# An antibody Fv against a Pacearchaeota nucleotidyl transferase domain

The binder covered a surface of helices, strands and loops, where charged side chains surrounded a small hydrophobic patch. The target was a polymerase nucleotidyl transferase domain-containing protein from Candidatus Pacearchaeota, possibly a single domain of it. All structures and binding effects came from computation, not experiment.

Target sequence: MEVFMGIKMSDVGQLCPDVLKAYLKNYSLKLSASEIAKEVKIERRTVSRILNKLVIFNLINYSIQGKNKLFYFDLKKMSTFSLLNLVEINNSINFNFKNKEVSVIISKLLDFFEGIIVFGSYASSKEKDGSDLDIVLLGEKNNHILEDIKKISLIEINEHFVNYKEFKEILKRKNPLAIEISKNHVLFGNFSAIIKIFLEDKLNG

Starting Fv: VH: QVQLTESGPGLVAPSQSLSITCTVSGFSLKGYLIHWVRQPPGKGLEWLVVIYEDDSPEYNSALKSRLSISKDNSKSQVFLKMNSLQTDDTAMYYCARGLTLAYWGQGTTLTVSS VL: DIELTQSPATLSVTPGDSVSLSCRASQSVYGFLHWYQQKSHESPRLLIKYASSLLSGIPSRFSGSGSGTDFTLSINSVETEDFGMYFCQQPDFFPLTFGGGTKLEIK

A model of the two together, with the target as the first chain:
């Protein structure tokens, strides 16, 4: 008699999305527990435990390179897409707690744009007084709404209007904007659409 | 107030090396990318290099063999080094901040002459 | 490399005239084109980003249009402070490139 032992996602650990944040800059990375721990600033033992449980649940893979165990996503699995949504949403929630004034700006813009990508100093937590808020506005250009928001904002907004077709193309050719977005970003709005574009870029590149 | 200021040697002999410095204030180099752009007298603008927040560079491939860029975040300085100078390297050298190059220094003139 | 061809090379006008400056890219840069003004002995000044987005503090008589390979900077009712050089720049493909410029001068 084989009994399913009640293995569930809660058994992985509450820090799972924070551990997997290391992959947001490039979903196709192969990383050791030590590399992840250094990137996300979580104790290596905790990182290793979470990664090994993710392997047991068949949510990520590993390969051996020398003596190093390198963890990575199978980008073709539906479970990878679901897990990346969880990680990107968790990152967005953490950003909102930290950046309440920016969150108000983003909330107003989401009434008019399906997707927003924060990058630059705010996304990397390197902002200081006078830092620009760098954002990509995914959708049709709408200068009037943004001008109204800029008039009342204490934060300098540096907007980049990009439609979804253009976004796919700049990721492929790795233009300067795409490089910035890939290094560090926070997503808002239509997470699934943006994540699919990131995944398609990695599968086709 | 965002400010960029270039400084360099002014006059250099052919075949020598150049080092120019961009000193910034009003923002952190950890949060912004910096470009170098040059302009020969009476001519247009030529992009040379960008250095990203994480110190990774992208060079103009035509000049890559002669260029190196680095920065010191603690001193708020970006350094451009160019080797094997020729007279056609005579130009105004600018640093500029951001993806859109919205903030520029006043430039520093380099003359390469024997 | 993306070549940006600006025309005309020189445009002589009287204050109050309306003008259009052309920039053509050797291949599509989508909406990724910036316009700069440069007066004598000054640094370039960004006027328009991403073909049509006017920067804060730039007079509304400036506007930009175009996508792909053909772009236009328009100045409605030129003022004496507008004379100088105008450059387009593509930020899309490495190496980043500038056009050769259009000189706007008083007739």

Numbering is sequential along each chain. Binder residues are labelled heavy-chain or light-chain; unlabelled residues are the target's.

## 1. Around D132 and K183

The first variant was heavy-chain Y32D + L33R + D54E + S56Q. The original residues had respectively hydrogen-bonded to the D132 backbone, packed against E180, and held K183 by a salt bridge and a hydrogen bond.

Our model estimated that binding barely changed. Heavy-chain R33 formed salt bridges with D134 and E180, and heavy-chain E54 turned to K126, while the other two lost contact. The new charge pairs may have offset those losses.

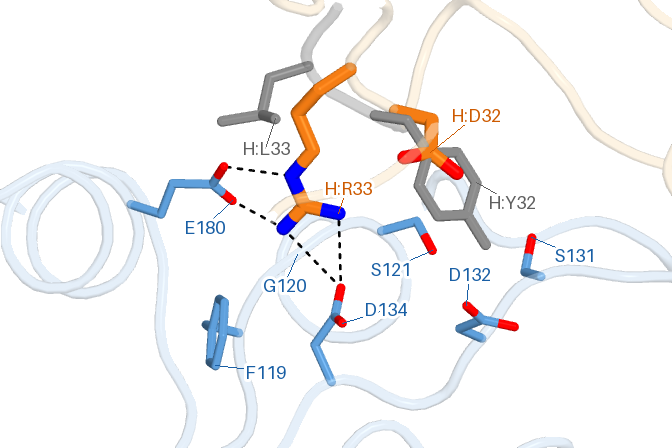
Heavy-chain L33R + Y32D near D132, D134 and E180, with old side chains gray, new ones orange and target residues blue. Dashes in these pictures mark polar contacts in a single prediction; the text follows the consensus of the predictions, so the two can differ.

## 2. CDR-H2 and CDR-L3

Heavy-chain E53M + E58T replaced glutamates lying near the like-charged E180 and grazing I179. Light-chain F93L + F94Y altered rings resting on R173 and on P176 and I179.

With these applied, predicted binding stayed flat. The charge conflict disappeared and light-chain Y94 kept its packing, but light-chain L93 only brushed R173, possibly cancelling any benefit.

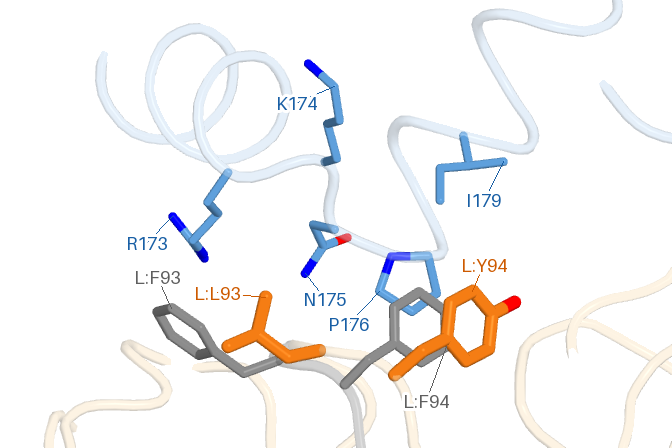
Light-chain F94Y + F93L near R173, P176 and I179.

## 3. CDR-H1 and CDR-H2

Heavy-chain F27M + Y32V + D54S + S56A changed a ring skimming K128, the tyrosine bonded to D132, and both polar partners of K183.

The computed outcome, against the working design, was a loss. None of the replacements made steady contact. Heavy-chain D55 took over the K183 salt bridge, and heavy-chain E53 paired with K126, apparently without making up the deficit.

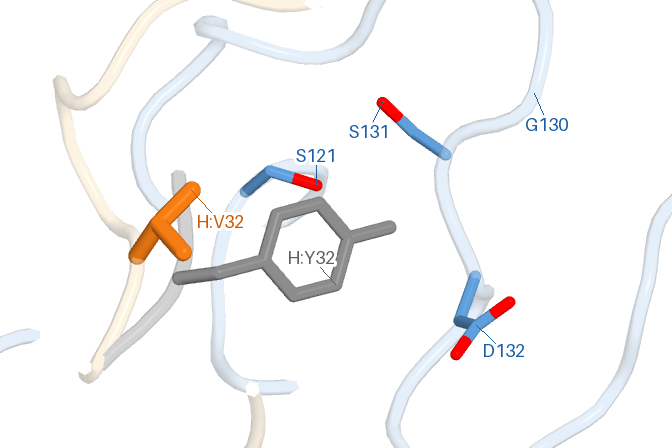
Heavy-chain Y32V near S121, S131 and D132.

## 4. Near K126, E180 and H160

Heavy-chain G31R + L33Y + E53I changed a glycine grazing S121 and K126 and two neighbours of E180. Light-chain Y50D replaced a ring that packed on H160 and hydrogen-bonded to it and K141.

With these present, the modelled hold loosened sharply. No reliable pose emerged, so contacts could not explain the result. Crowding near E180 or losing the ring at H160 were possibilities.

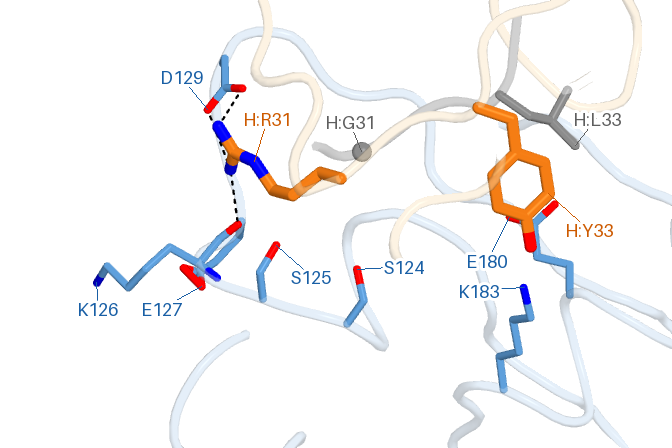
Heavy-chain G31R + L33Y near K126, E127 and E180.

## 5. CDR-H1, CDR-L1 and CDR-L2

Heavy-chain G31T + L33N altered the glycine beside S121 and the leucine against E180. Light-chain F32D + S52Q replaced a ring covering I170 and L177 and a serine bonded to K141.

This variant was dropped, with far weaker predicted binding. Its placement was uncertain, but a carboxylate against two hydrophobic side chains was a plausible liability.

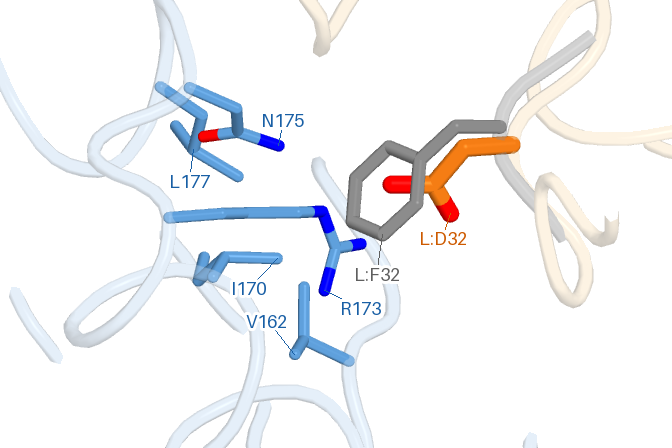
Light-chain F32D laid onto the working design's pose, near I170, R173 and L177.

## 6. Around F119 and R173

Heavy-chain Y32N + L33I + L99F changed the partners of D132 and E180, and a leucine nestled among F119, P176, L177 and E180. Light-chain D92Y removed an aspartate bound to R173 and N175.

Our model estimated diminished binding. Heavy-chain I33 kept its packing, but heavy-chain F99 exchanged F119 for H160. The R173 salt bridge and the hydrogen bond to D132 vanished, and either loss could have contributed.

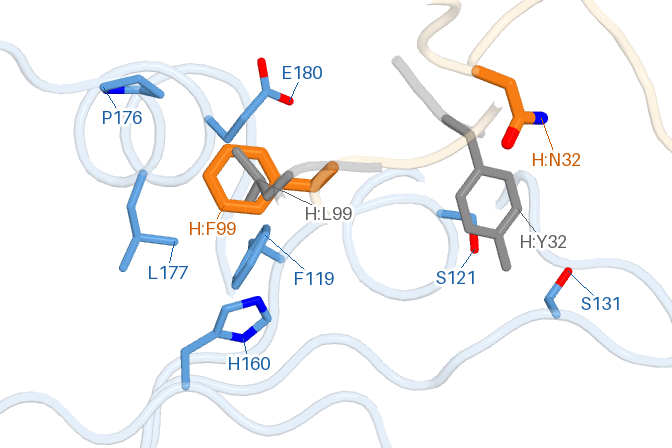
Heavy-chain L99F + Y32N near F119, H160, P176 and L177.

## 7. CDR-H1 and CDR-L3

Heavy-chain F27W + G31K enlarged residues at the fringe, near K128 and K126. Light-chain D92E + L96R lengthened the acid paired with R173 and replaced a leucine against P176.

With these applied, predicted binding fell steeply. The complex could not be modelled confidently. An arginine confined beside P176, with no obvious countercharge, was one suspect.

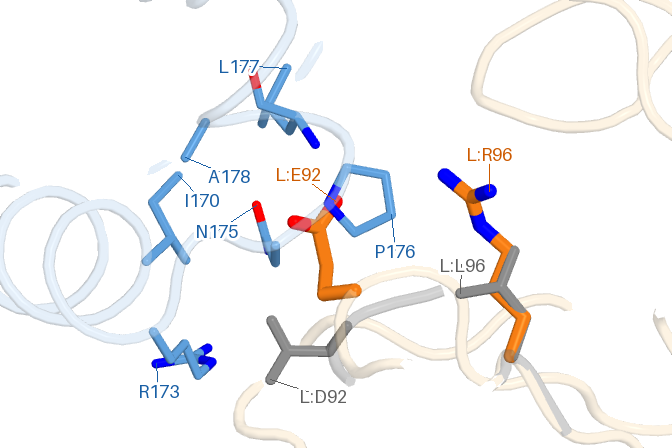
Light-chain D92E + L96R laid onto the working design's pose, near R173, N175 and P176.

## 8. Along K141 and H160

Light-chain Y50H + S52W + F93N changed both hydrogen-bond partners of K141 and the ring on R173. Heavy-chain F27E replaced the ring skimming K128.

The computed result was a loss relative to the working design. Light-chain H50 still packed on H160, and light-chain W52 spread over K141, N143 and F161, but their hydrogen bonds were gone. Light-chain N93 left R173. Extra bulk seemingly did not repay these losses.

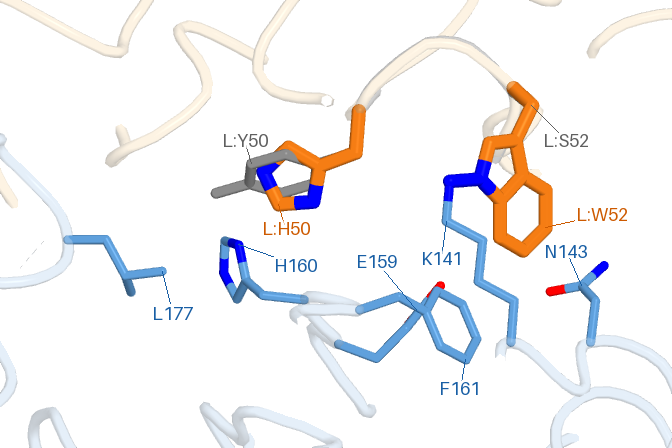
Light-chain Y50H + S52W near K141, N143, H160 and F161.

## 9. The heavy-chain loops

Heavy-chain S28Y + Y32F + E53I + L99P altered a serine grazing K128, the tyrosine bonded to D132, the acid near E180 and the leucine on the hydrophobic patch.

With these in place, the modelled grip weakened greatly, and no dependable pose was found. Proline may have distorted CDR-H3, although heavy-chain E53I had also appeared in variant 4.

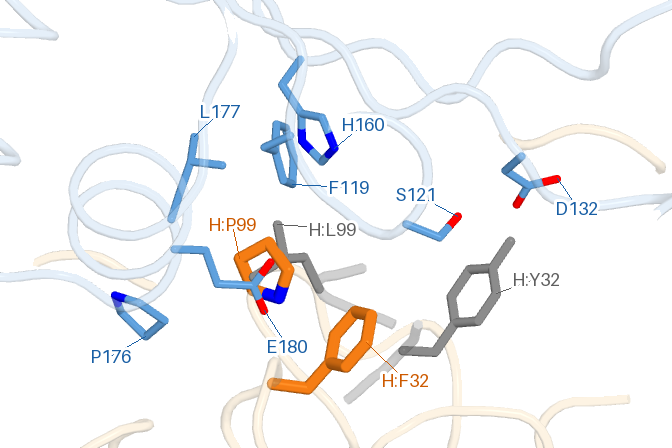
Heavy-chain L99P + Y32F near F119, D132, P176 and L177.

## 10. Around E180 and K183

Heavy-chain G31N + Y52R + S56D changed the glycine near S121, a tyrosine lying across I179, E180 and K183, and the serine bonded to K183. Light-chain F93L replaced the ring on R173.

This variant was a keeper, predicted to bind better, and became the working design. Heavy-chain R52 formed a salt bridge with E180, and heavy-chain D56 with K183, matching opposite charges on one helix. Heavy-chain N31 packed on S121 and bonded to the K126 backbone. Light-chain L93 barely reached R173, so the gain probably came from the heavy-chain mutations collectively.

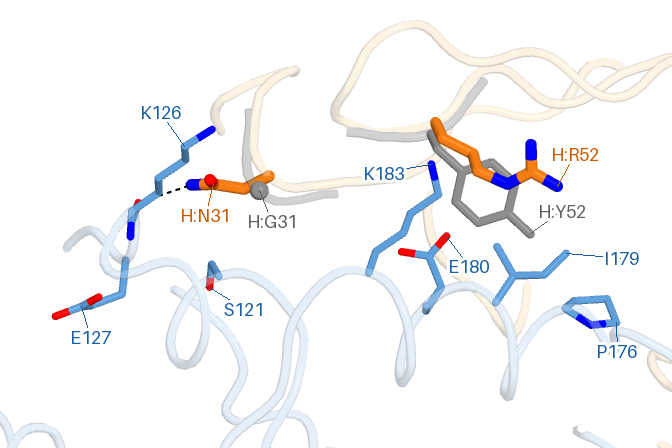
Heavy-chain Y52R + G31N near S121, K126, E180 and K183.

## 11. Near E180, E166 and N175

Heavy-chain E53M + L101M replaced the acid near E180 and a leucine without steady contact. Light-chain G31T + P91A changed residues that only grazed E166, and N175 and P176, respectively.

Our model estimated boosted binding, and all four were carried forward. Heavy-chain M53 packed on G120 and S121, ending the like-charge pairing. Light-chain T31 hydrogen-bonded to E166, and the light-chain A91 backbone to N175. Nearby, heavy-chain K30 paired with E127 and heavy-chain N31 switched to S131. Since heavy-chain E53M had also featured in the neutral variant 2, it could not be credited alone.

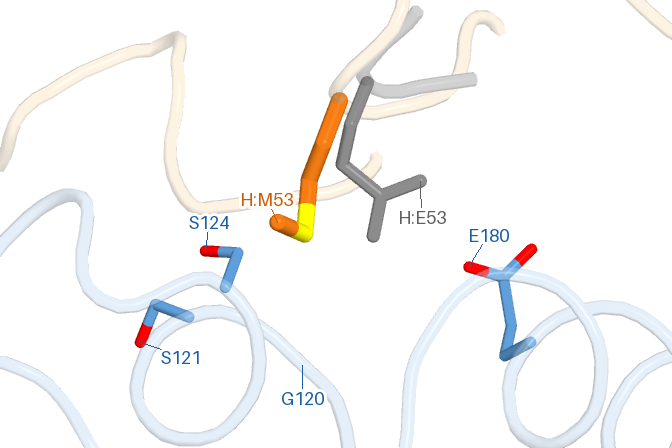
Heavy-chain E53M near G120, S121 and E180.

## 12. CDR-H1 and the light-chain loops

Heavy-chain N31R replaced the asparagine touching S121, E127 and S131. Light-chain Y30H + S53K + L96A changed a tyrosine bound to R173 and residues brushing F161 and P176.

With these applied, predicted binding stayed level. The pose shifted, leaving heavy-chain R31 with only glancing contacts and breaking the bonds to E127 and the D132 backbone. Light-chain H30 retained R173, and a salt bridge from light-chain K53 to E159 may have compensated.

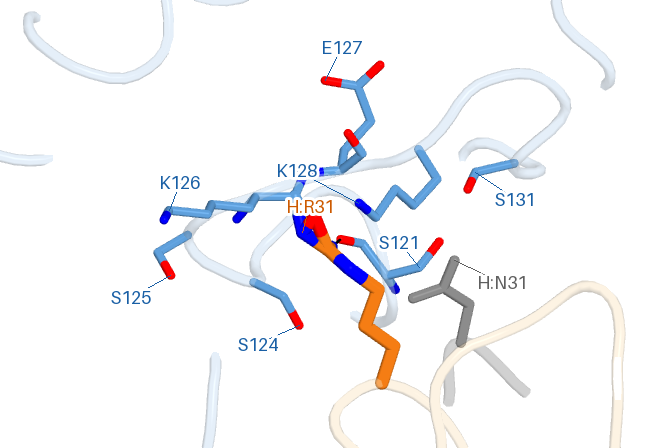
Heavy-chain N31R near S121, K126, E127 and S131.

## 13. Near S131, H160 and F161

Heavy-chain N31H + T100I changed the S131 partner and a threonine grazing H160. Light-chain S53T + L55M altered one residue skimming F161 and another without steady contact.

The computed outcome was a wash. Heavy-chain H31 packed only on S121, and the other replacements stayed marginal. The lost bonds to S131 and E127 apparently mattered little here.

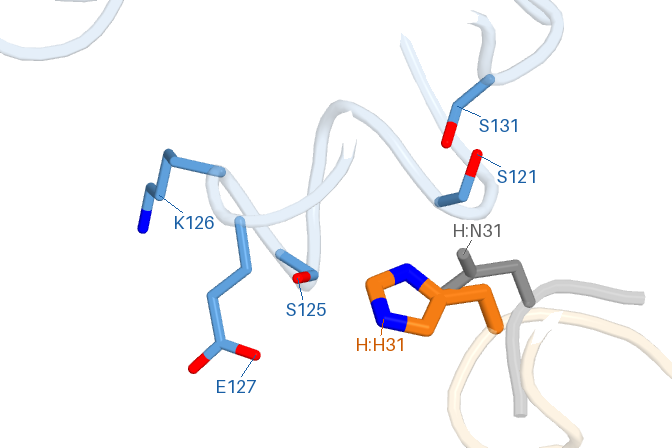
Heavy-chain N31H near S121, E127 and S131.

## 14. CDR-H3 and CDR-L3

Heavy-chain R97N + L99V replaced the arginine paired with D132 and the leucine reaching F119. Light-chain A91T + F94M changed the backbone partner of N175 and the ring on P176 and I179.

With these present, the predicted hold loosened severely. Light-chain T91 kept its bond, but heavy-chain N97 lost D132, heavy-chain V99 fell short of F119, and light-chain M94 left I179. Giving up a salt bridge and hydrophobic packing together probably explained the decline.

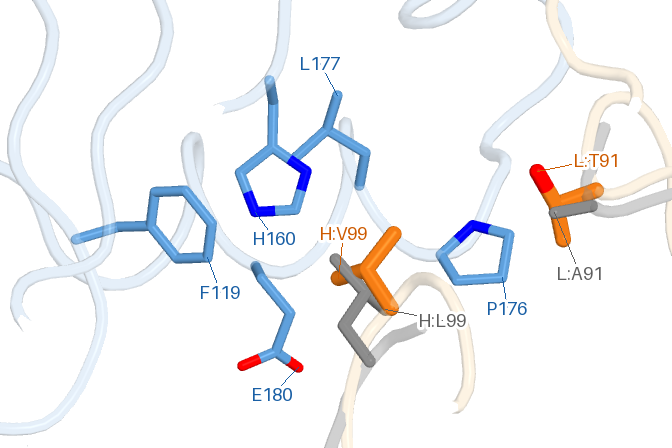
Heavy-chain L99V and light-chain A91T near F119, P176 and L177.

## 15. Around E166

Light-chain T31R + S53T + L93Y changed residues bonded to E166, grazing F161 and packed on R173. Heavy-chain E58S replaced an acid without steady contact.

This variant brought no predicted gain or loss. Light-chain R31 formed a salt bridge with E166 and bonded to the F161 backbone, while light-chain Y93 stayed on R173. Light-chain F32, however, slipped off N175 and L177, perhaps cancelling the benefit.

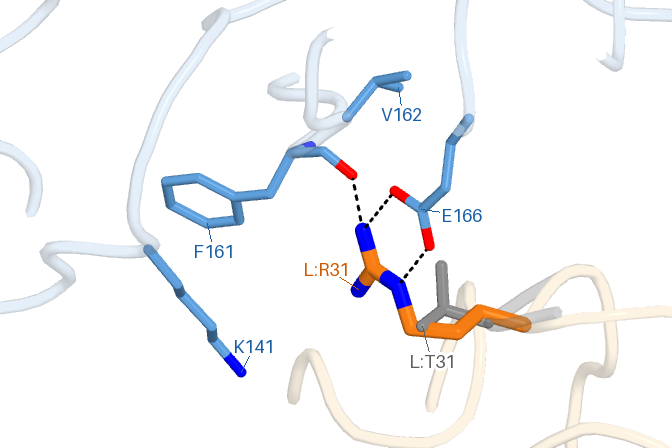
Light-chain T31R near F161, V162 and E166.

## 16. Heavy-chain polar contacts

Heavy-chain N31F + Y32S + R52L + Y103L replaced residues bonded to S131, D132, E180 and E156, respectively.

Our model estimated weaker binding. Heavy-chain F31 packed along S121, S124 and S125, but all those polar bonds disappeared. Leucine could not pair with E180, and serine was probably too short to reach D132.

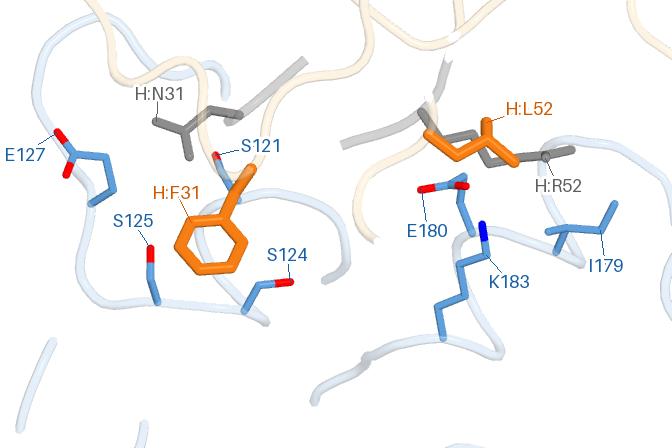
Heavy-chain N31F + R52L near S121, S124, E180 and K183.

## 17. CDR-L2 and CDR-L3

Light-chain Y50R + S53N + D92E + F94Y changed the tyrosine on H160, the serine near F161, the acid paired with R173 and the ring on P176 and I179.

With these applied, predicted binding held steady. Light-chain R50 traded H160 for a salt bridge with E166, and light-chain N53 bonded to K141. Light-chain E92 and Y94 preserved their predecessors' contacts, suggesting that the longer acid alone had not caused the result in variant 7.

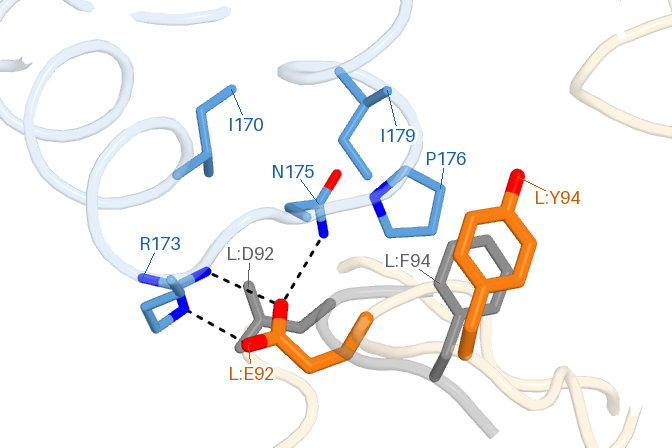
Light-chain D92E + F94Y near R173, N175, P176 and I179.

## The final design

Variant 11 remained the best, with a confidently modelled interface and far stronger predicted binding than the start. It carried heavy-chain G31N + Y52R + E53M + S56D + L101M and light-chain G31T + P91A + F93L.

Final Fv: VH: QVQLTESGPGLVAPSQSLSITCTVSGFSLKNYLIHWVRQPPGKGLEWLVVIRMDDDPEYNSALKSRLSISKDNSKSQVFLKMNSLQTDDTAMYYCARGLTMAYWGQGTTLTVSS VL: DIELTQSPATLSVTPGDSVSLSCRASQSVYTFLHWYQQKSHESPRLLIKYASSLLSGIPSRFSGSGSGTDFTLSINSVETEDFGMYFCQQADLFPLTFGGGTKLEIK

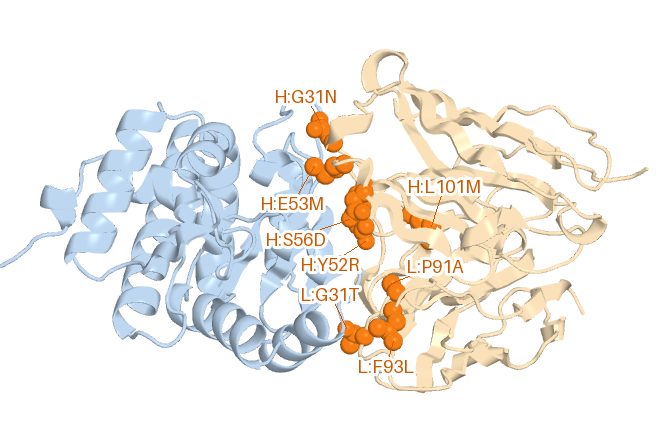
The final complex, with the target pale blue, the binder pale orange and side chains differing from the start as orange spheres.

## What the target wants

Mutations always came in groups, so individual preferences remain inferences. The predictions favored hydrophobic cover over F119, I170, P176, L177 and I179, supplied by heavy-chain L99, light-chain F32, and phenylalanine or tyrosine at light-chain 94.

Around that patch they favored matched charges: heavy-chain R52 for E180, heavy-chain D54 and D56 for K183, heavy-chain R97 for D132, and either acid at light-chain 92 for R173. Heavy-chain Y32 suited the D132 backbone, light-chain T31 suited E166, and heavy-chain M53 offered neutral packing in place of an acid near E180. Light-chain 53 tolerated several polar side chains, and heavy-chain 31 accepted asparagine, histidine or arginine once the neighbouring mutations were in place.

The predictions argued against replacing heavy-chain L99, putting charge at light-chain 32 or 96, and removing salt bridges or hydrogen bonds without supplying others.